Swapping side chains on a nanobody against holo-ACP synthase

The surface that this nanobody covered on holo-ACP synthase, from an unclassified Spiroplasma, combined helices, strands and a short loop, with hydrophobic side chains lying among polar and charged ones. Every structure and outcome here came from computer prediction, and none was measured in an assay.

Target sequence, possibly a single domain: MNITNSKKMAVGVDIVENKRVKLRDRFIKRILSNNELNIFLMLLTKKRKIEFLAGRWACKEAIYKVVSKNFEFANIDIGYDENGTPIVQTKGLEAISVSISHEKKYTIAIAIL

Starting nanobody: EVQLQASGGGFVQPGGSLRLSCAASGATNSDETFGWFRQAPGKEREFVSAIDSGDDEAHYYADSVKGRFTISRDNSKNTVYLQMNSLRAEDTATYYCAWARDYSSTNPILYWGQGTQVTVSS

Modelled complex:
Amino acid sequence: MNITNSKKMAVGVDIVENKRVKLRDRFIKRILSNNELNIFLMLLTKKRKIEFLAGRWACKEAIYKVVSKNFEFANIDIGYDENGTPIVQTKGLEAISVSISHEKKYTIAIAIL
Amino acid sequence: EVQLQASGGGFVQPGGSLRLSCAASGATNSDETFGWFRQAPGKEREFVSAIDSGDDEAHYYADSVKGRFTISRDNSKNTVYLQMNSLRAEDTATYYCAWARDYSSTNPILYWGQGTQVTVSS
């Protein structure tokens, strides 16, 4: 890695236990953007719904740690590029890099700005 | 790339029926979900129905259409269908087919087809 500027980057990380994820409408709508809700509704199994919601929850918690301002999680829109890499599509936050990883019981996300 | 072509919209009287089709072209596989959404003028797009590409073809319906609409697919034609019966004025909307590739929750990518207009007029 060639680093020509030593300025510190803001980093946030969050971990979510999958069993804490509740598939209740009010909780889902607090976490998911409209675009993300459309994806969520296409997921036909409880396991896939929980994993998706856990990923978005963890990711938005991680983003919160790097931006230092209040926002509604439902207003953050996380999509994918052509390679399936998650990207922040929310206007004004596109510079944040994110990654999400799943295990059987836990979901972790990182945000870097 | 998967490309989606929706068709079968039209004008129909309340109580009537229409059948929508959405043909997919490009590479598809057994872990994909196809679905229908609709959007009336001035309203947000809403989920209608989805069907798994697996052998059991699991289905899901929005409460507003249960018992009236039936989703199905023909794997030999890479085509998903929406049979709409007992149509009501509130079913008037542009109907969109959607495809979600869902190998894990970290990679669900949603693609949209072109819309087809359904108008239920008194």

Residues are numbered sequentially along each chain, not by an antibody scheme. At the start, the binder's CDR1, CDR2 and framework met the target between N38 and L44, while CDR3 reached on to R48, F52, Y80, I100 and H102. Each trial altered the baseline, the best design so far, which at first was the starting nanobody.

Trial 1 made the swap T106->M in CDR3, and the variant was predicted to bind about as tightly as the baseline. Methionine kept the backbone hydrogen bond to the target's Y80 and the contact with H102, but left I100, and the binder's W112 lost the target's N38. The longer side chain brought no net gain and was not kept.

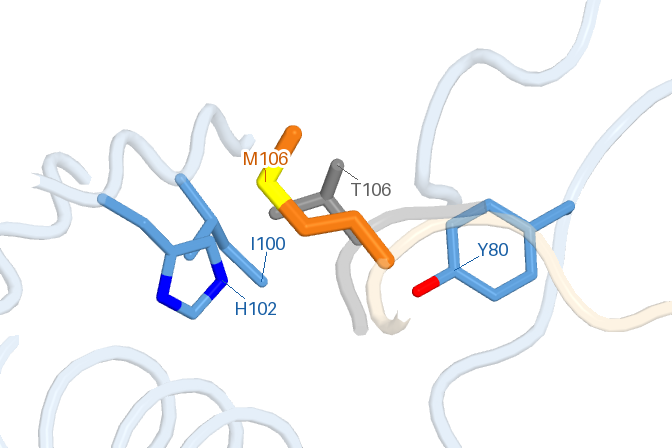
T106->M near the target's Y80, I100 and H102, with the old side chain in gray, the new in orange and target residues in blue. Here and below, any dashes link polar atoms that lie close in one sampled model; a bond that most other predictions lack is treated as absent in the text.

Trial 2 tried T33->L + A50->R + N107->S. Set against the baseline, this was a far weaker predicted binder, with no reliable placement on the target. T33 in CDR1 had rested on the target's M42 and L44, which A50 in CDR2 grazed, while N107 in CDR3 skimmed Y80 and G84. A long, charged arginine may suit that hydrophobic spot poorly, but the swaps were not separated.

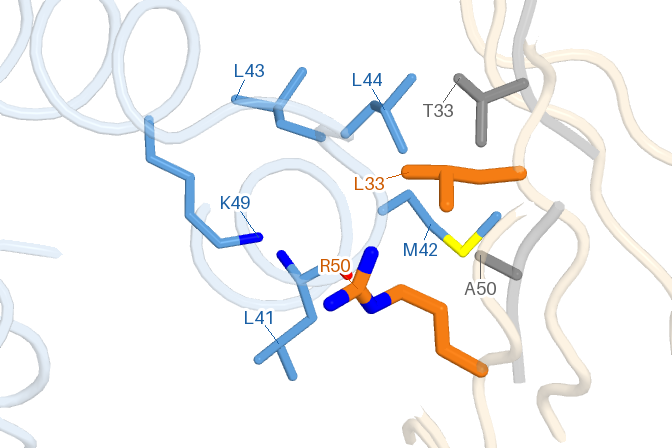
A50->R and T33->L beside the target's L41, M42, L43, L44 and K49.

Trial 3 combined I51->H + D102->E + L110->F, and the binder's modelled hold became much weaker, with no trustworthy pose. In CDR3, D102 had formed a salt bridge with the target's R48, and L110 had nestled against N38, I39 and M42. I51 in CDR2 had only brushed L44. A rigid ring might fit badly in place of L110, though any of the swaps could have been responsible.

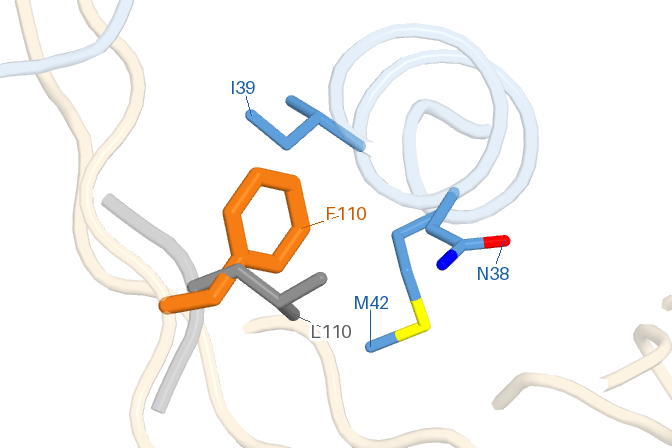
L110->F near the target's N38, I39 and M42, with the variant laid onto the earlier pose.

Trial 4 tested W99->Y in CDR3, and the two designs were predicted to bind about the same. Either ring made only glancing contact with the target's M42, suggesting that the interface depended little on which was there. The baseline kept its tryptophan.

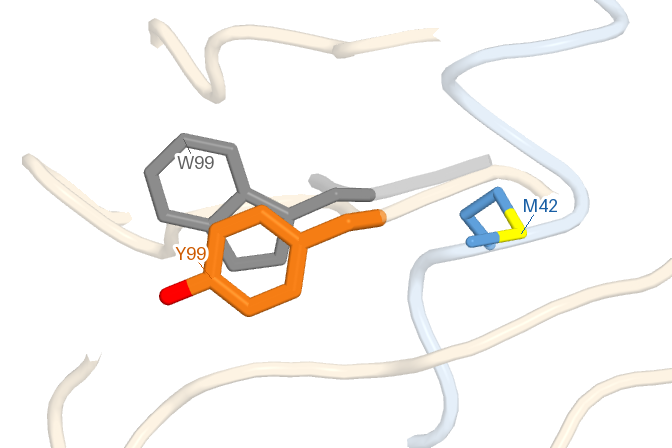
W99->Y beside the target's M42.

Trial 5 made A50->W alone, giving a far weaker predicted binder that could not be placed with confidence. Alanine had lain just within reach of the target's M42 and L44. Tryptophan is hydrophobic like those neighbours, so the likely trouble was bulk, which would also fit the earlier arginine variant.

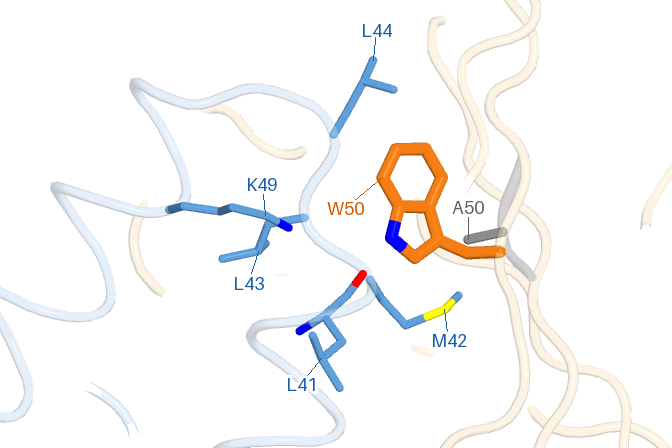
A50->W among the target's L41, M42, L43, L44 and K49.

Trial 6 tried I51->L, and the predicted hold was weaker, again without a dependable pose. Isoleucine had scarcely met the target's L44, so the contacts did not explain the result. Its branching may have helped to shape CDR2.

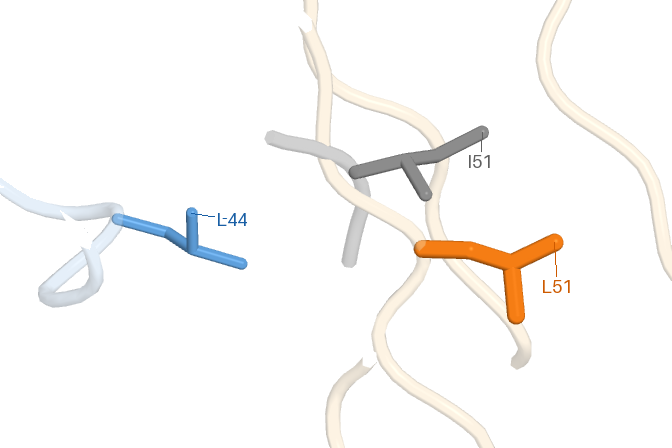
I51->L near the target's L44.

Trial 7 joined G35->A + A58->V + S105->Q. The variant was predicted to bind far more weakly, and its position was uncertain. G35 in CDR1 and A58 in CDR2 had grazed the target's M42 and L44, respectively. S105 in CDR3 had sat against E51 and F52, hydrogen bonding to H102 and the F52 backbone. Every swap added bulk, so crowding was plausible but could not be traced to one site.

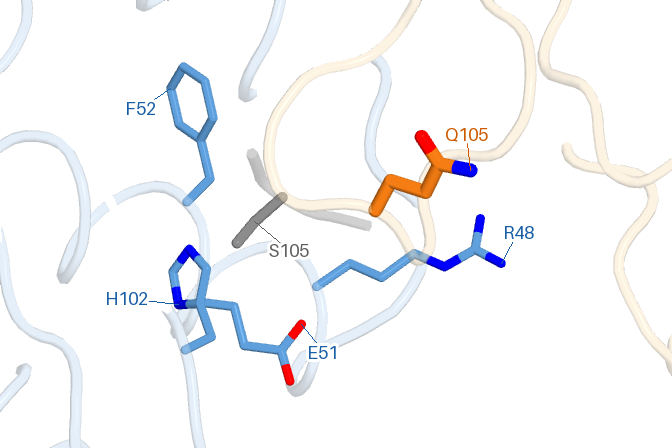
S105->Q near the target's R48, E51, F52 and H102, with the variant laid onto the earlier pose.

Trial 8 made Y103->L in CDR3, which yielded a far stronger predicted binder. Tyrosine had made no lasting contact, whereas leucine settled against the target's L43 and R48, probably because a compact hydrophobic group suited L43 and the carbon stem of the arginine. The binder's D102 lost its salt bridge to R48, but T33 gained a hydrogen bond to the target's M42 backbone, and N107 bonded to R56 and the G79 backbone. One swap seemed to have reseated distant parts of the interface, and this variant became the baseline.

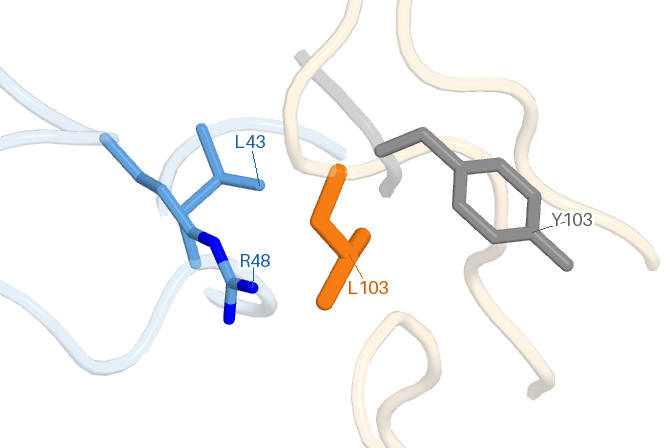
Y103->L beside the target's L43 and R48.

Trial 9 tried A50->S + A58->V + I109->L, and the computed hold was much weaker. Positions 50 and 58 fell away from the target's L44, and position 109 in CDR3 left Y80. The pose shifted, bringing the binder's framework E44 onto the target's N34, while L103 traded its packing against R48 for a backbone hydrogen bond. These modest swaps together appeared to loosen the hydrophobic fit.

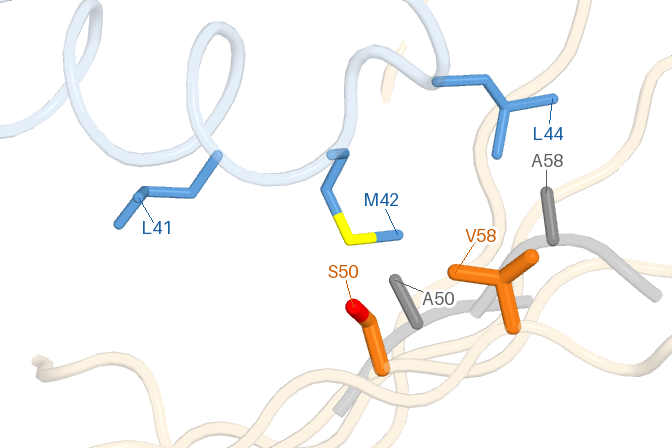
A50->S and A58->V near the target's L41, M42 and L44.

Trial 10 combined F34->S + L103->K + S104->Y, and the variant was predicted to bind more weakly. Position 34 in CDR1 still grazed the target's M42, but lysine lost leucine's contacts with L43 and R48, and Y104 found no stable partner. The binder's T33 also lost its hydrogen bond. Repulsion between lysine and R48 was one possible cause.

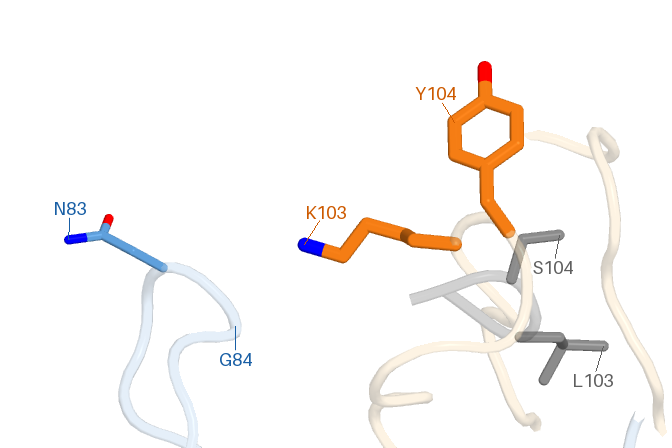
L103->K and S104->Y with the target's N83 and G84, the old binder laid onto the new pose.

Trial 11 tested T106->G + N107->A + P108->Y in CDR3, making a weaker predicted binder than the baseline. Glycine gave up the target's I100 and H102, and alanine could not keep asparagine's hydrogen bonds to R56 and the G79 and G84 backbones. Tyrosine retained proline's contacts with I39 and L43 but lost F52. The pose moved, and the binder's D31 lost a salt bridge to the target's R48.

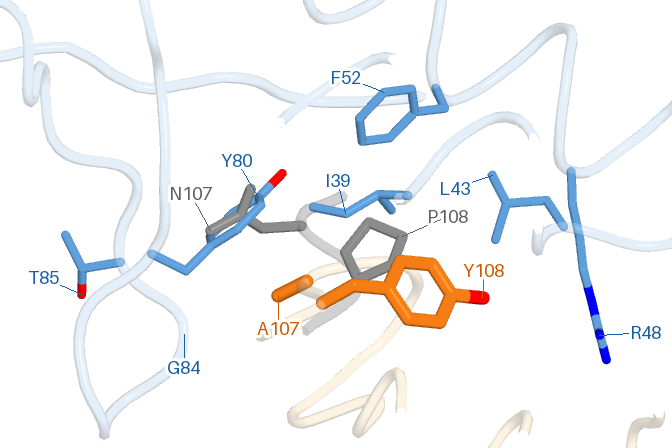
N107->A and P108->Y among the target's I39, L43, R48, F52, Y80, G84 and T85.

Trial 12 took P108->Y by itself, and the modelled hold was far weaker. Tyrosine touched the target's I39, L43 and F52, just as proline had. Yet the binder's L103 came off L43 and R48, and T33 lost its hydrogen bond, although the D102 salt bridge returned. Proline probably held CDR3 in a useful shape, or left room that tyrosine took up. The milder loss in trial 11 suggested that its effect depended on its neighbours.

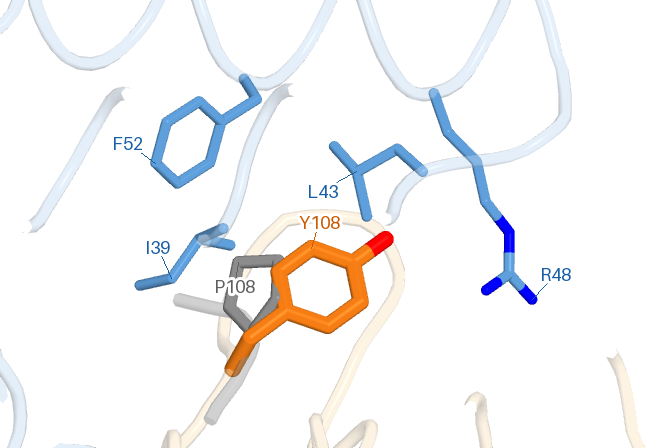
P108->Y beside the target's I39, L43, R48 and F52.

Trial 13 tried S30->R + T33->V + T106->R, and the variant was predicted to bind far more weakly. Position 30 in CDR1 stayed clear of the target. V33 still lay on the target's M42 and L44 but had no hydroxyl to bond with the M42 backbone. R106 left I100 and H102, and the neighbouring N107 lost its bonds to R56 and G79. Either the missing hydroxyl or the long, charged side chain could have mattered.

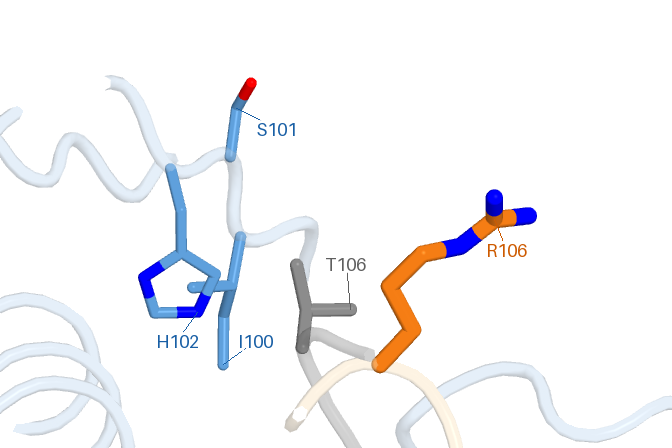
T106->R near the target's I100, S101 and H102.

Trial 14 made F34->L + D56->P + A58->L, producing a stronger predicted binder. In CDR2, leucine at 58 reached firmly onto the target's L44, which alanine had only skimmed, and D52 gained a salt bridge with R48. L34 still grazed M42, and P56 made no steady contact. Pairing two leucines was the most visible explanation, but the other swaps may have helped by shaping their loops. All three entered the baseline.

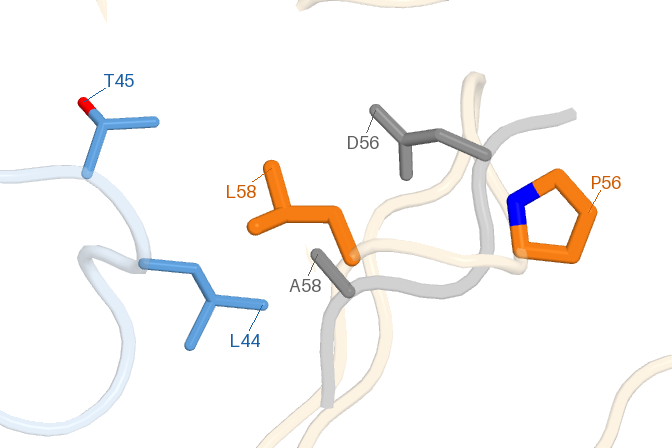
A58->L and D56->P near the target's L44 and T45.

Trial 15 combined T106->V + N107->T + I109->K in CDR3, and the predicted hold was stronger. Valine, shaped much like threonine, stayed on the target's I100 and H102, and its backbone bonded to R56. T107 gave up asparagine's bonds to R56 and G79, but kept the G84 backbone bond and lay against Y80 and P86. K109 stayed on Y80 while leaving G84. Short, branched side chains seemed to suit 106 and 107, though no swap could be credited alone. All three were carried forward.

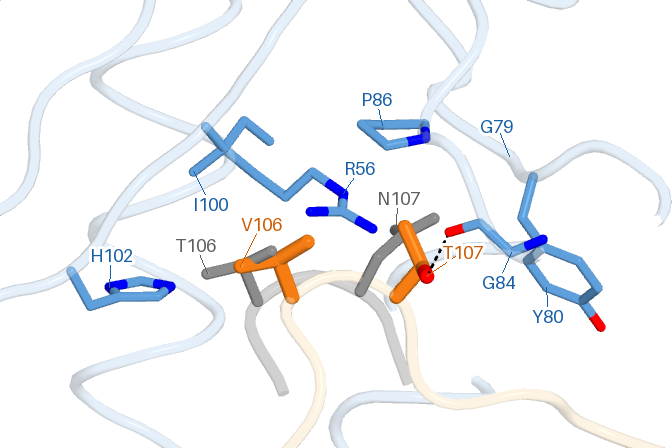
N107->T and T106->V among the target's R56, G79, Y80, G84, P86, I100 and H102.

Trial 16 tried N29->L + A100->L + S105->G, and the variant was predicted to bind more weakly. Position 29 made no steady contact, nor by now did S105, and G105 merely brushed the target's R48. L100 added the target's L43 to alanine's contact with M42, and other CDR3 contacts appeared, but the binder's D31 salt bridge, T33 hydrogen bond and A50 contact with L44 disappeared. The larger residue may have nudged CDR1 and CDR2 away.

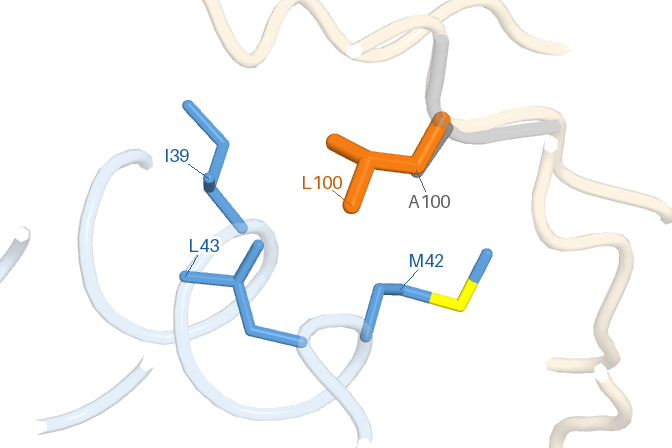
A100->L beside the target's I39, M42 and L43.

Trial 17 tested D52->L + V106->F + T107->I, giving a far weaker predicted binder. F106 met the target's E51 and H102 but lost I100 and the bond to R56. I107, lacking a hydroxyl, lost the G84 hydrogen bond and also left P86. Position 52, only lightly engaged in this baseline, still grazed L44. Larger hydrophobic groups apparently could not replace a close fit.

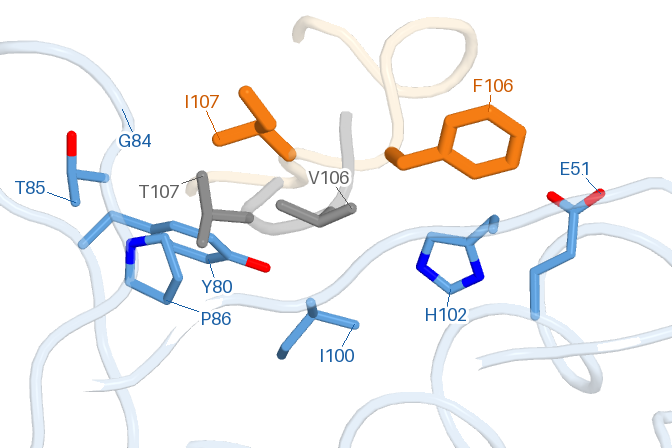
T107->I and V106->F among the target's E51, Y80, G84, T85, P86, I100 and H102.

Trial 18 made L58->D + T107->L + L110->N, and the computed hold was far weaker, with no credible pose. The swaps took away the leucine on the target's L44, the hydroxyl facing G84, and the leucine against N38, I39 and M42. Each reversed the polarity of a contacting side chain, so any might have contributed.

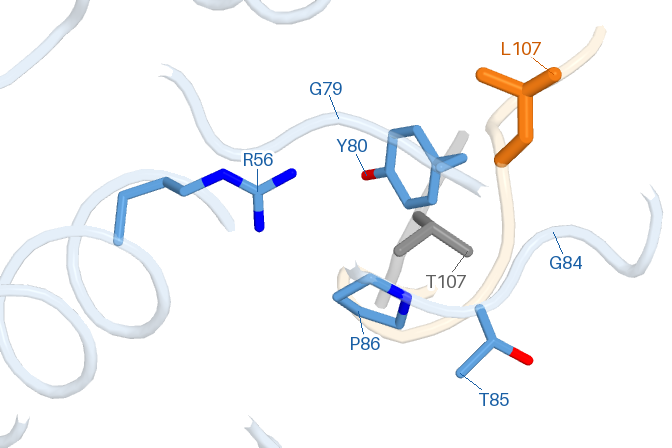
T107->L near the target's R56, G79, Y80, G84, T85 and P86.

The best design overall came from trial 15 and carried F34->L + D56->P + A58->L + Y103->L + T106->V + N107->T + I109->K. It was predicted to bind far more strongly than the start, with a confidently modelled interface.

Final nanobody: EVQLQASGGGFVQPGGSLRLSCAASGATNSDETLGWFRQAPGKEREFVSAIDSGDPELHYYADSVKGRFTISRDNSKNTVYLQMNSLRAEDTATYYCAWARDLSSVTPKLYWGQGTQVTVSS

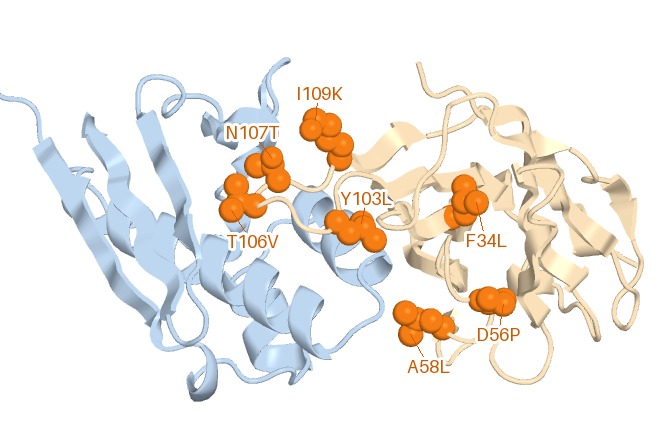
The whole final complex, with the target in pale blue, the binder in pale orange and side chains that differ from the start as orange spheres.

The predictions favored a close hydrophobic cover over the target's stretch from N38 to L44. That cover came from the binder's framework F37, F47 and W112, small alanines at 50, 98 and 100, and leucines at 58, 103 and 110, with P108 against the target's I39 and F52. Leucine at 103, meeting L43 and R48, was the only gain isolated to a single swap. Across the strands, the favored designs used compact side chains, with the binder's V106 on the target's I100 and H102 and T107 on Y80 and P86, while K109 also rested on Y80. Polar groups fitted where they had partners: the binder's T33 and T107 with the target's M42 and G84 backbones, and D31 with R48.

The clearest things to avoid, by these predictions, were tryptophan at the binder's position 50, tyrosine at 108 and even leucine at 51. Evidence from combined swaps also argued, less firmly, against charged or polar replacements for the contacting leucines, extra bulk at 100, arginine or phenylalanine at 106, and removal of the hydroxyls at 33 and 107.